# Nanobody substitutions against a Bacteroides KilA-N domain protein

Target, the KilA-N domain protein from Bacteroides: MAELRILDFNGTQVSFVVGGRTVLVCVSELSKSLTKAQQPSRWLATKQAKELIRQISQMKRIQVESLVNVRHGGVINGTWMYAEVAVAYAKWLSPEIGKNCSEGIKEVIGVKTSK

Starting nanobody, numbered sequentially like the target: QVQLQESGGGLVQAGGSLRLSCAASGSLSSISFVGWYRQAPGKQRELVAVILGSGTRYADSVKGRFTISRDNAKNTVYLQMDSLRPEDTAVYYCNAANIYDPKADYWGQGTQVTVSS

The two are predicted to dock like this:
Amino acid sequence: MAELRILDFNGTQVSFVVGGRTVLVCVSELSKSLTKAQQPSRWLATKQAKELIRQISQMKRIQVESLVNVRHGGVINGTWMYAEVAVAYAKWLSPEIGKNCSEGIKEVIGVKTSK
Amino acid sequence: QVQLQESGGGLVQAGGSLRLSCAASGSLSSISFVGWYRQAPGKQRELVAVILGSGTRYADSVKGRFTISRDNAKNTVYLQMDSLRPEDTAVYYCNAANIYDPKADYWGQGTQVTVSS
Repeated sequence: MAELRILDFNGTQVSFVVGGRTVLVCVSELSKSLTKAQQPSRWLATKQAKELIRQISQMKRIQVESLVNVRHGGVINGTWMYAEVAVAYAKWLSPEIGKNCSEGIKEVIGVKTSK
Repeated sequence: QVQLQESGGGLVQAGGSLRLSCAASGSLSSISFVGWYRQAPGKQRELVAVILGSGTRYADSVKGRFTISRDNAKNTVYLQMDSLRPEDTAVYYCNAANIYDPKADYWGQGTQVTVSS
């Protein structure tokens, strides 16, 4: 069963869905206060993002449509990315946002407790 | 197929409370997210609150005043609305959606909440 987790990064609340073997990150919440040029759709249009997503899709045998879910309206409104894709987008925004996203993913799956 | 039925709306004085219910015809455990949207006349729909598992998220405008909760035994999600204000006046819609299946997206018919000053 999936669980919603909310983490706060310096006043920015970001939603994570933890379920089964997957973590999804609501990356539109990461970019909420940023410019139009920094929105997920702009990164997704780049050659680098498309190539990375294709590689992840092939390696994990997951359809591209499952790695990036764009939802309009309703309680799941936003752009949801599979963990590895989300980290790449977050790093594209900045080193700090990338670190926060990576640490958030580790926190919601409990890896931090095994240091 | 899941059908959602809202109840608990009505007329209340500012500062008062209401509790909305969203009852599902099927098991809510098979639905990823359940929550509430509201729409005031002439405005866009606004997310109010959402629950998945034990996790919750609220709109800034309702934090500290509204509480979403889930009773798995009754297949029902509740929205407790306290310290109501006239600007909370709207039709409140229950929405249930599965993040992995776009076709599993269900809406109730709405329940009117009116807060008088």

All structures and binding effects here are computational predictions that experiments would have to confirm.

## R57Y

R57Y, in CDR2, was predicted to diminish binding. Arg57 had touched target Ile6, hydrogen-bonded to target Ser15 and formed a salt bridge with target Glu29. Tyrosine kept only the Ile6 contact, suggesting that positive charge mattered here. The starting design remained the baseline.

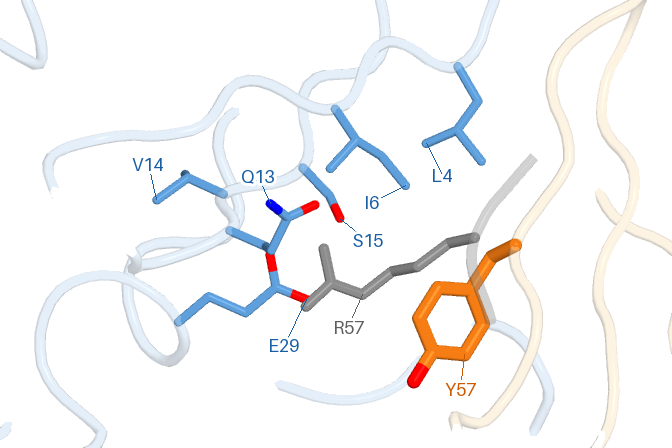
R57Y near target Ile6, Ser15 and Glu29, with the old side chain gray, the new one orange and target residues blue. The close-ups each come from a single predicted structure, whose polar contacts are dashed; the description keeps to bonds found in a majority of the models.

## V34I

V34I, in CDR1, was predicted to be tolerated. Neither valine nor isoleucine made steady contact with the target, and although neighboring Phe33 lost touch with target Trp80, the net effect was negligible. The baseline was unchanged.

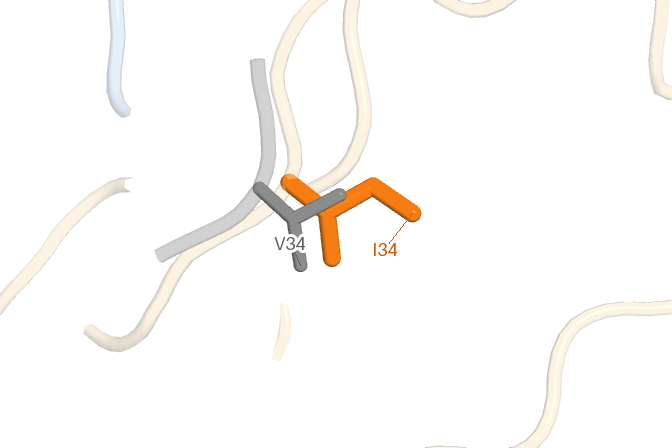
V34I, with no target residue close enough to be drawn.

## L52K and A97L

The L52K/A97L mutant was a far poorer predicted binder and was dropped. In CDR2, Leu52 had rested against target Ala2, Glu3, Leu4 and Val17 and shared a backbone hydrogen bond with Leu4. In CDR3, Ala97 had touched target Ile76. The mutant could not be placed reliably, so a charge on a largely nonpolar patch and crowding at 97 were only possible explanations.

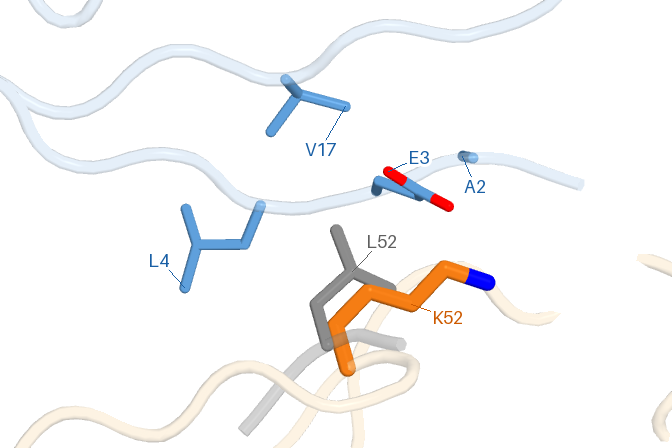
L52K with target Ala2, Glu3, Leu4 and Val17.

## L52H and Y100F

L52H with Y100F was predicted to bind more weakly. His52 lost leucine's contact with target Val17 and the backbone bond to target Leu4, while binder Ser54 lost its backbone bond to target Glu3. In CDR3, Phe100 added target Ala2, Val17, Gly19 and Thr22 to tyrosine's Leu24 contact. That broader coverage apparently did not offset the CDR2 losses, though the substitutions could not be separated. Neither was kept.

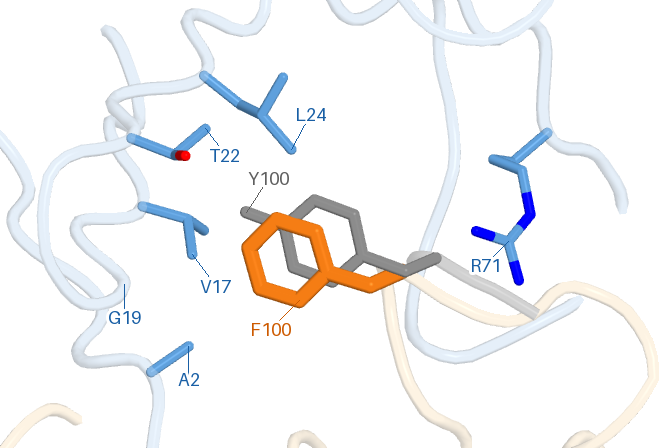
Y100F with target Ala2, Val17, Gly19, Thr22 and Leu24.

## A97F

A97F was predicted to be damaging and was discarded. The ring reached target Arg71 and Val75 but gave up alanine's contact with Ile76. New contacts appeared elsewhere, including a backbone hydrogen bond from binder Ile99 to target Asn69, so the added bulk may have shifted the fit unfavorably.

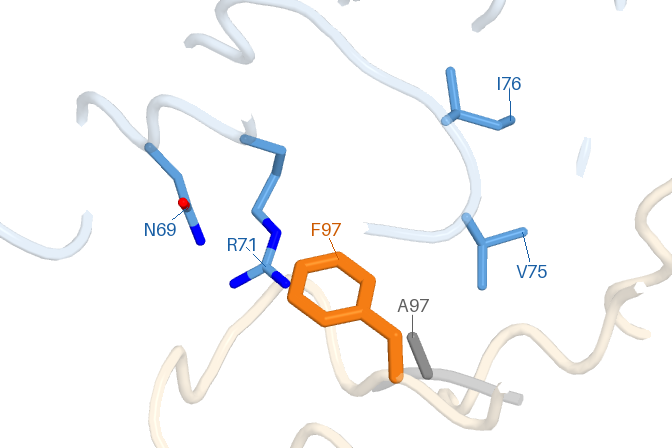
A97F with target Asn69, Arg71, Val75 and Ile76.

## L52N

L52N was predicted to diminish binding sharply, leaving the baseline as it was. Asparagine lost target Ala2 and Val17, and although it hydrogen-bonded to the backbone of target Leu4, the original backbone-to-backbone pairing disappeared. Binder Ser54 also stopped bonding to target Glu3. A polar side chain here seemed to disturb how CDR2 lay along the target strand.

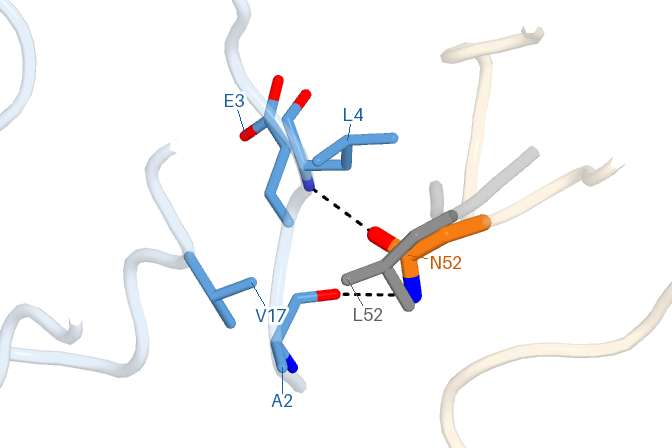
L52N with target Ala2, Glu3, Leu4 and Val17.

## G35F

G35F, in CDR1, gave a much poorer predicted binder and was set aside. Glycine had only grazed target Val75, whereas phenylalanine met Ile76. Framework Tyr37 lost its contact and hydrogen bond with target Gly74, suggesting that the ring took up space the target loop needed.

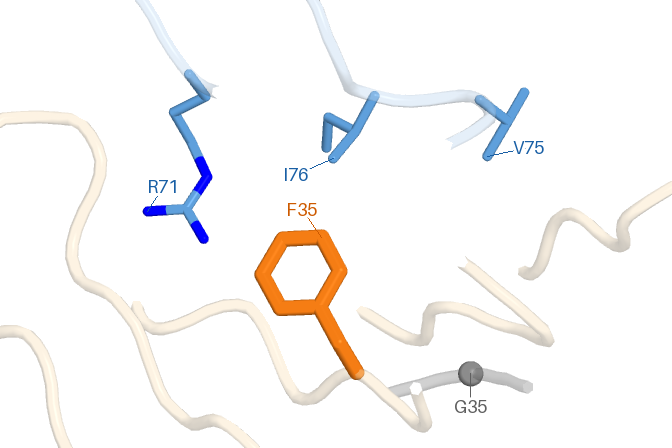
G35F with target Arg71, Val75 and Ile76.

## S29D and R57K

S29D with R57K was predicted to boost binding, and the pair entered the baseline. Binder position 29, in CDR1, made no steady target contact as serine or aspartate. Lys57 preserved the Ile6 contact and Glu29 salt bridge on the target but lacked arginine's hydrogen bond to Ser15. The contacts did not explain the gain, and neither substitution could be credited alone.

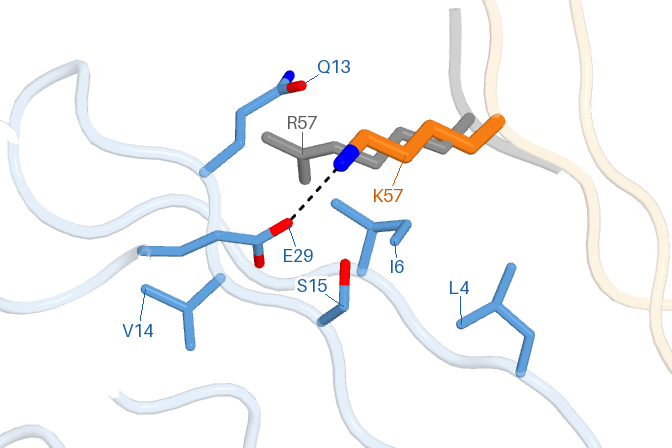
R57K with target Ile6, Ser15 and Glu29.

## L52A

L52A was predicted to bind more tightly and became the baseline. Alanine surrendered leucine's side-chain contacts but kept the backbone bond to target Leu4. Binder Phe33 lost target Leu4 and Trp80, while binder Tyr37 gained target Gly73 and binder Pro102 gained target Arg71. A small nonpolar residue may have let the nanobody settle better without breaking the strand pairing.

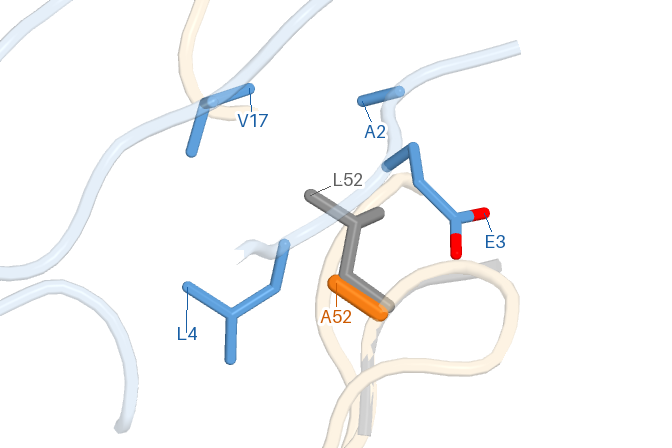
L52A with target Ala2, Glu3, Leu4 and Val17.

## L28I and K57R

The L28I/K57R mutant was predicted to bind about as well as the baseline and was not adopted. Position 28, in CDR1, had no steady target contact before or after. Arg57 kept the salt bridge and recovered the bond to target Ser15, but also lay close to the like charge of target Lys32, which may have canceled any benefit.

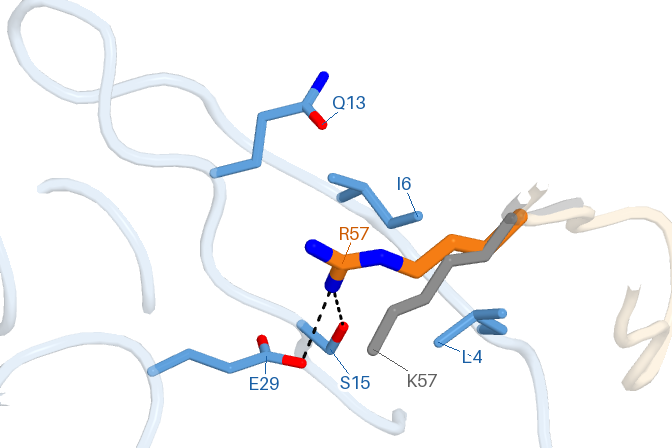
K57R with target Ile6, Ser15 and Glu29.

## L28I and S32D

L28I with S32D was predicted to be advantageous, and both were carried forward. Ile28 again made no steady target contact. Also in CDR1, Asp32 sat against target Ala2, which serine had merely brushed. This closer fit was a plausible source of the gain, but S32D was not tested alone.

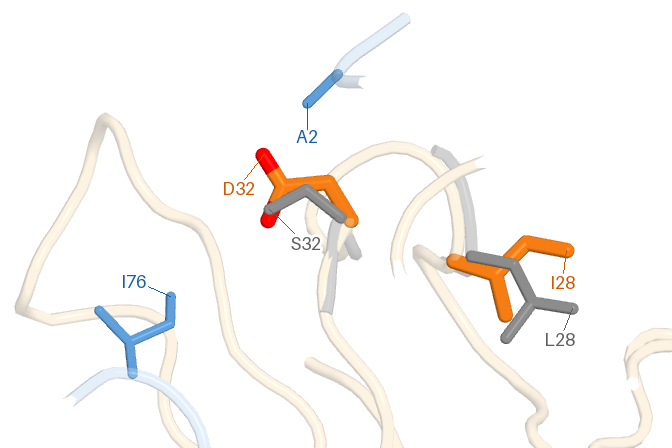
S32D and L28I with target Ala2 and Ile76.

## N98W and I99N

Combining N98W and I99N in CDR3 was predicted to be severely damaging. Trp98 simply retained asparagine's backbone bond to target Arg71. Ile99 had nestled among target Val17, Leu24, Ile76 and Trp80. Asn99 lost Val17 and Trp80, and its backbone bond moved from Arg71 to Asn69. Binder Pro102 lost Arg71 too. A polar amide probably suited this hydrophobic cluster badly, although Trp98 may have contributed. The pair was rejected.

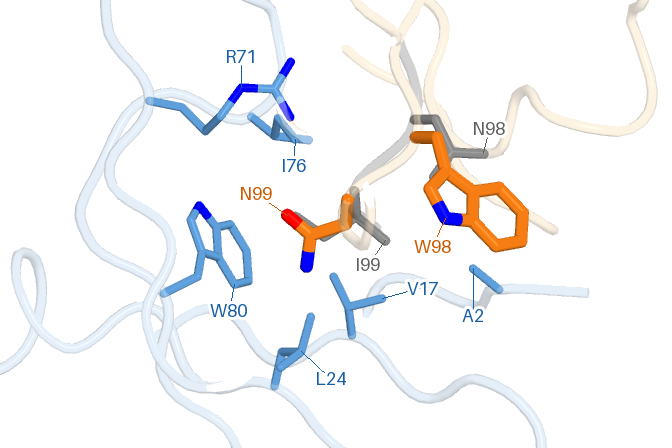
I99N and N98W with target Val17, Leu24, Arg71, Ile76 and Trp80.

## A52M and P102E

A52M with P102E was predicted to bind far more weakly and was not retained. Met52 kept the backbone bond and added contacts with target Ala2, Leu4 and Val17, but binder Asp32 lost Ala2. In CDR3, Glu102 touched target Arg71 as proline had, without forming a salt bridge. Renewed bulk at 52 or lost rigidity at 102 could have been responsible, but the contacts left this unresolved.

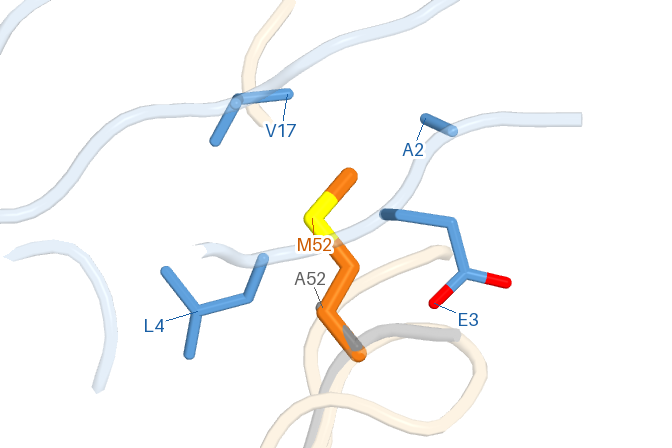
A52M with target Ala2, Glu3, Leu4 and Val17.

## G55A and P102T

G55A with P102T was predicted to diminish binding greatly, so the baseline stood. In CDR2, Ala55 pressed against target Leu4, which glycine had only skimmed, and Thr102 added target Asn69 to the Arg71 contact. However, binder Ala52 and Ser54 lost their backbone bonds to target Leu4 and Glu3, and binder Tyr37 lost target Val75. Replacing either glycine or proline may have reshaped a binding loop.

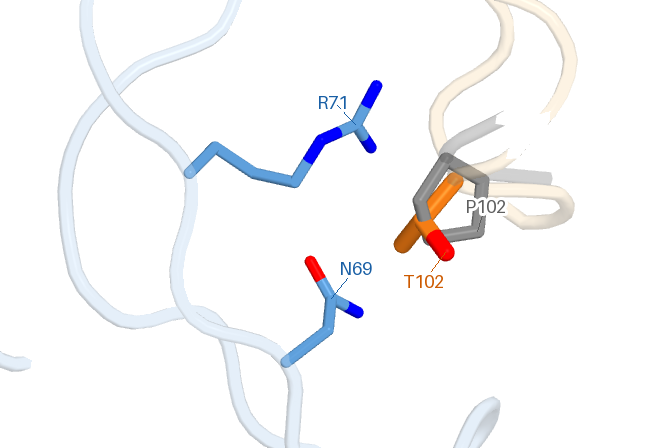
P102T with target Asn69 and Arg71.

## S54G

S54G, in CDR2, was predicted to be roughly neutral and was not kept. Serine had hydrogen-bonded to target Glu3 through its backbone and side chain, whereas glycine made only glancing contact. Those bonds apparently contributed little overall.

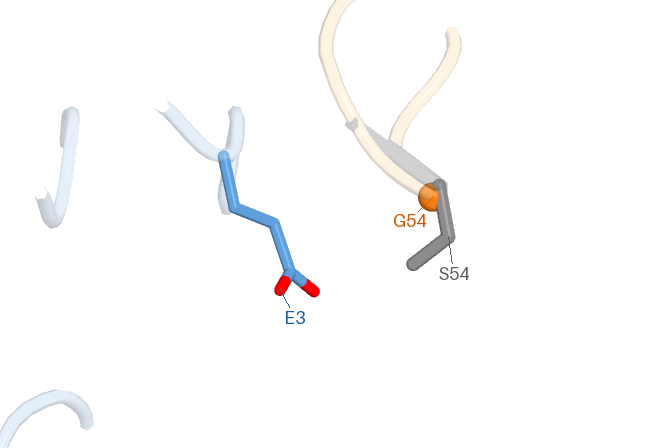
S54G with target Glu3.

## G35L and G55W

The G35L/G55W mutant was a much poorer predicted binder and was dropped. Gly35 had lain just within reach of target Val75, and Gly55 of target Glu3 and Leu4. No reliable binding arrangement emerged with the larger residues. Crowding was plausible at either site, in keeping with the earlier substitutions there.

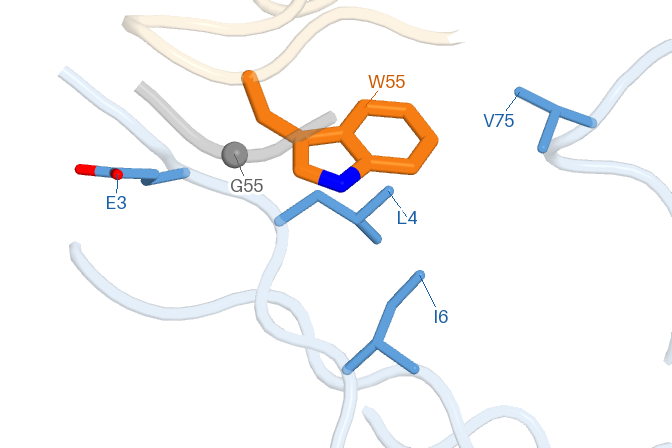
G55W with target Glu3, Leu4, Ile6 and Val75.

## V34I and G53I

V34I with G53I was predicted to be highly damaging and was rejected. Position 34 stayed in marginal contact with target Val75. In CDR2, Ile53 lost glycine's backbone bond to target Ala2, and the backbone pairing with target Leu4 passed from binder Ala52 to Ser54. Because V34I alone had been tolerated on an earlier baseline, the branched side chain at 53 was the likelier cause.

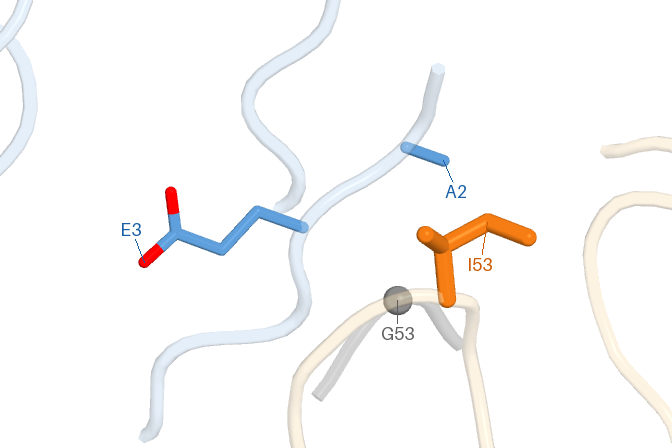
G53I with target Ala2 and Glu3.

## The final design and what the target favors

The best design carried L28I, S29D, S32D, L52A and R57K. It was a far better predicted binder than the starting nanobody, with a confidently modeled interface.

Final sequence: QVQLQESGGGLVQAGGSLRLSCAASGSIDSIDFVGWYRQAPGKQRELVAVIAGSGTKYADSVKGRFTISRDNAKNTVYLQMDSLRPEDTAVYYCNAANIYDPKADYWGQGTQVTVSS

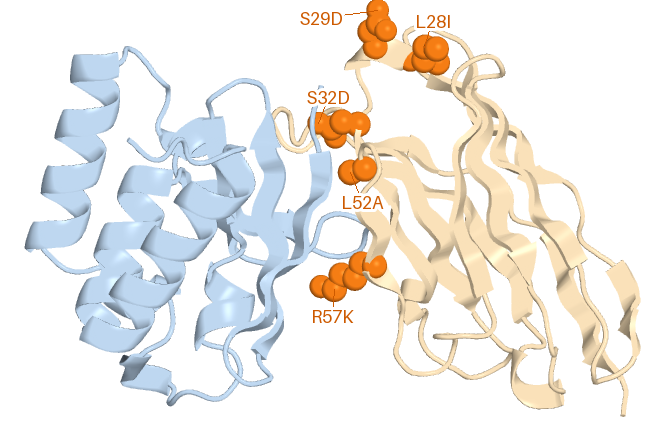
The final complex, with the target pale blue, the binder pale orange and side chains that differ from the start as orange spheres.

The predictions favor a compact CDR2 whose backbone pairs with target Ala2 and Leu4, with alanine at binder position 52 and glycine at 53 and 55. The bonds from Ser54 appear dispensable. Position 57 is best served by a positive side chain facing target Glu29, and the best design has Asp32 against target Ala2.

The target's Gly73 to Ile76 loop is held by binder Phe33, Tyr37, Leu47, Val50, Asn95 and Trp107, which were never varied, and it appears to need the room left by Gly35 and Ala97. In CDR3, the models favor hydrophobic Ile99 among target Val17, Leu24, Ile76 and Trp80, with backbone bonds from positions 98 and 99 to target Arg71 and Pro102 alongside it.

They argue against polar residues at 52, an uncharged ring at 57 and bulk at 35 or 97. Enlarging 53 or 55, making 99 polar and replacing Pro102 also look unfavorable, though these were tested only in pairs. Extra contacts were no guide by themselves: several mutants gained them and were still predicted to bind more weakly.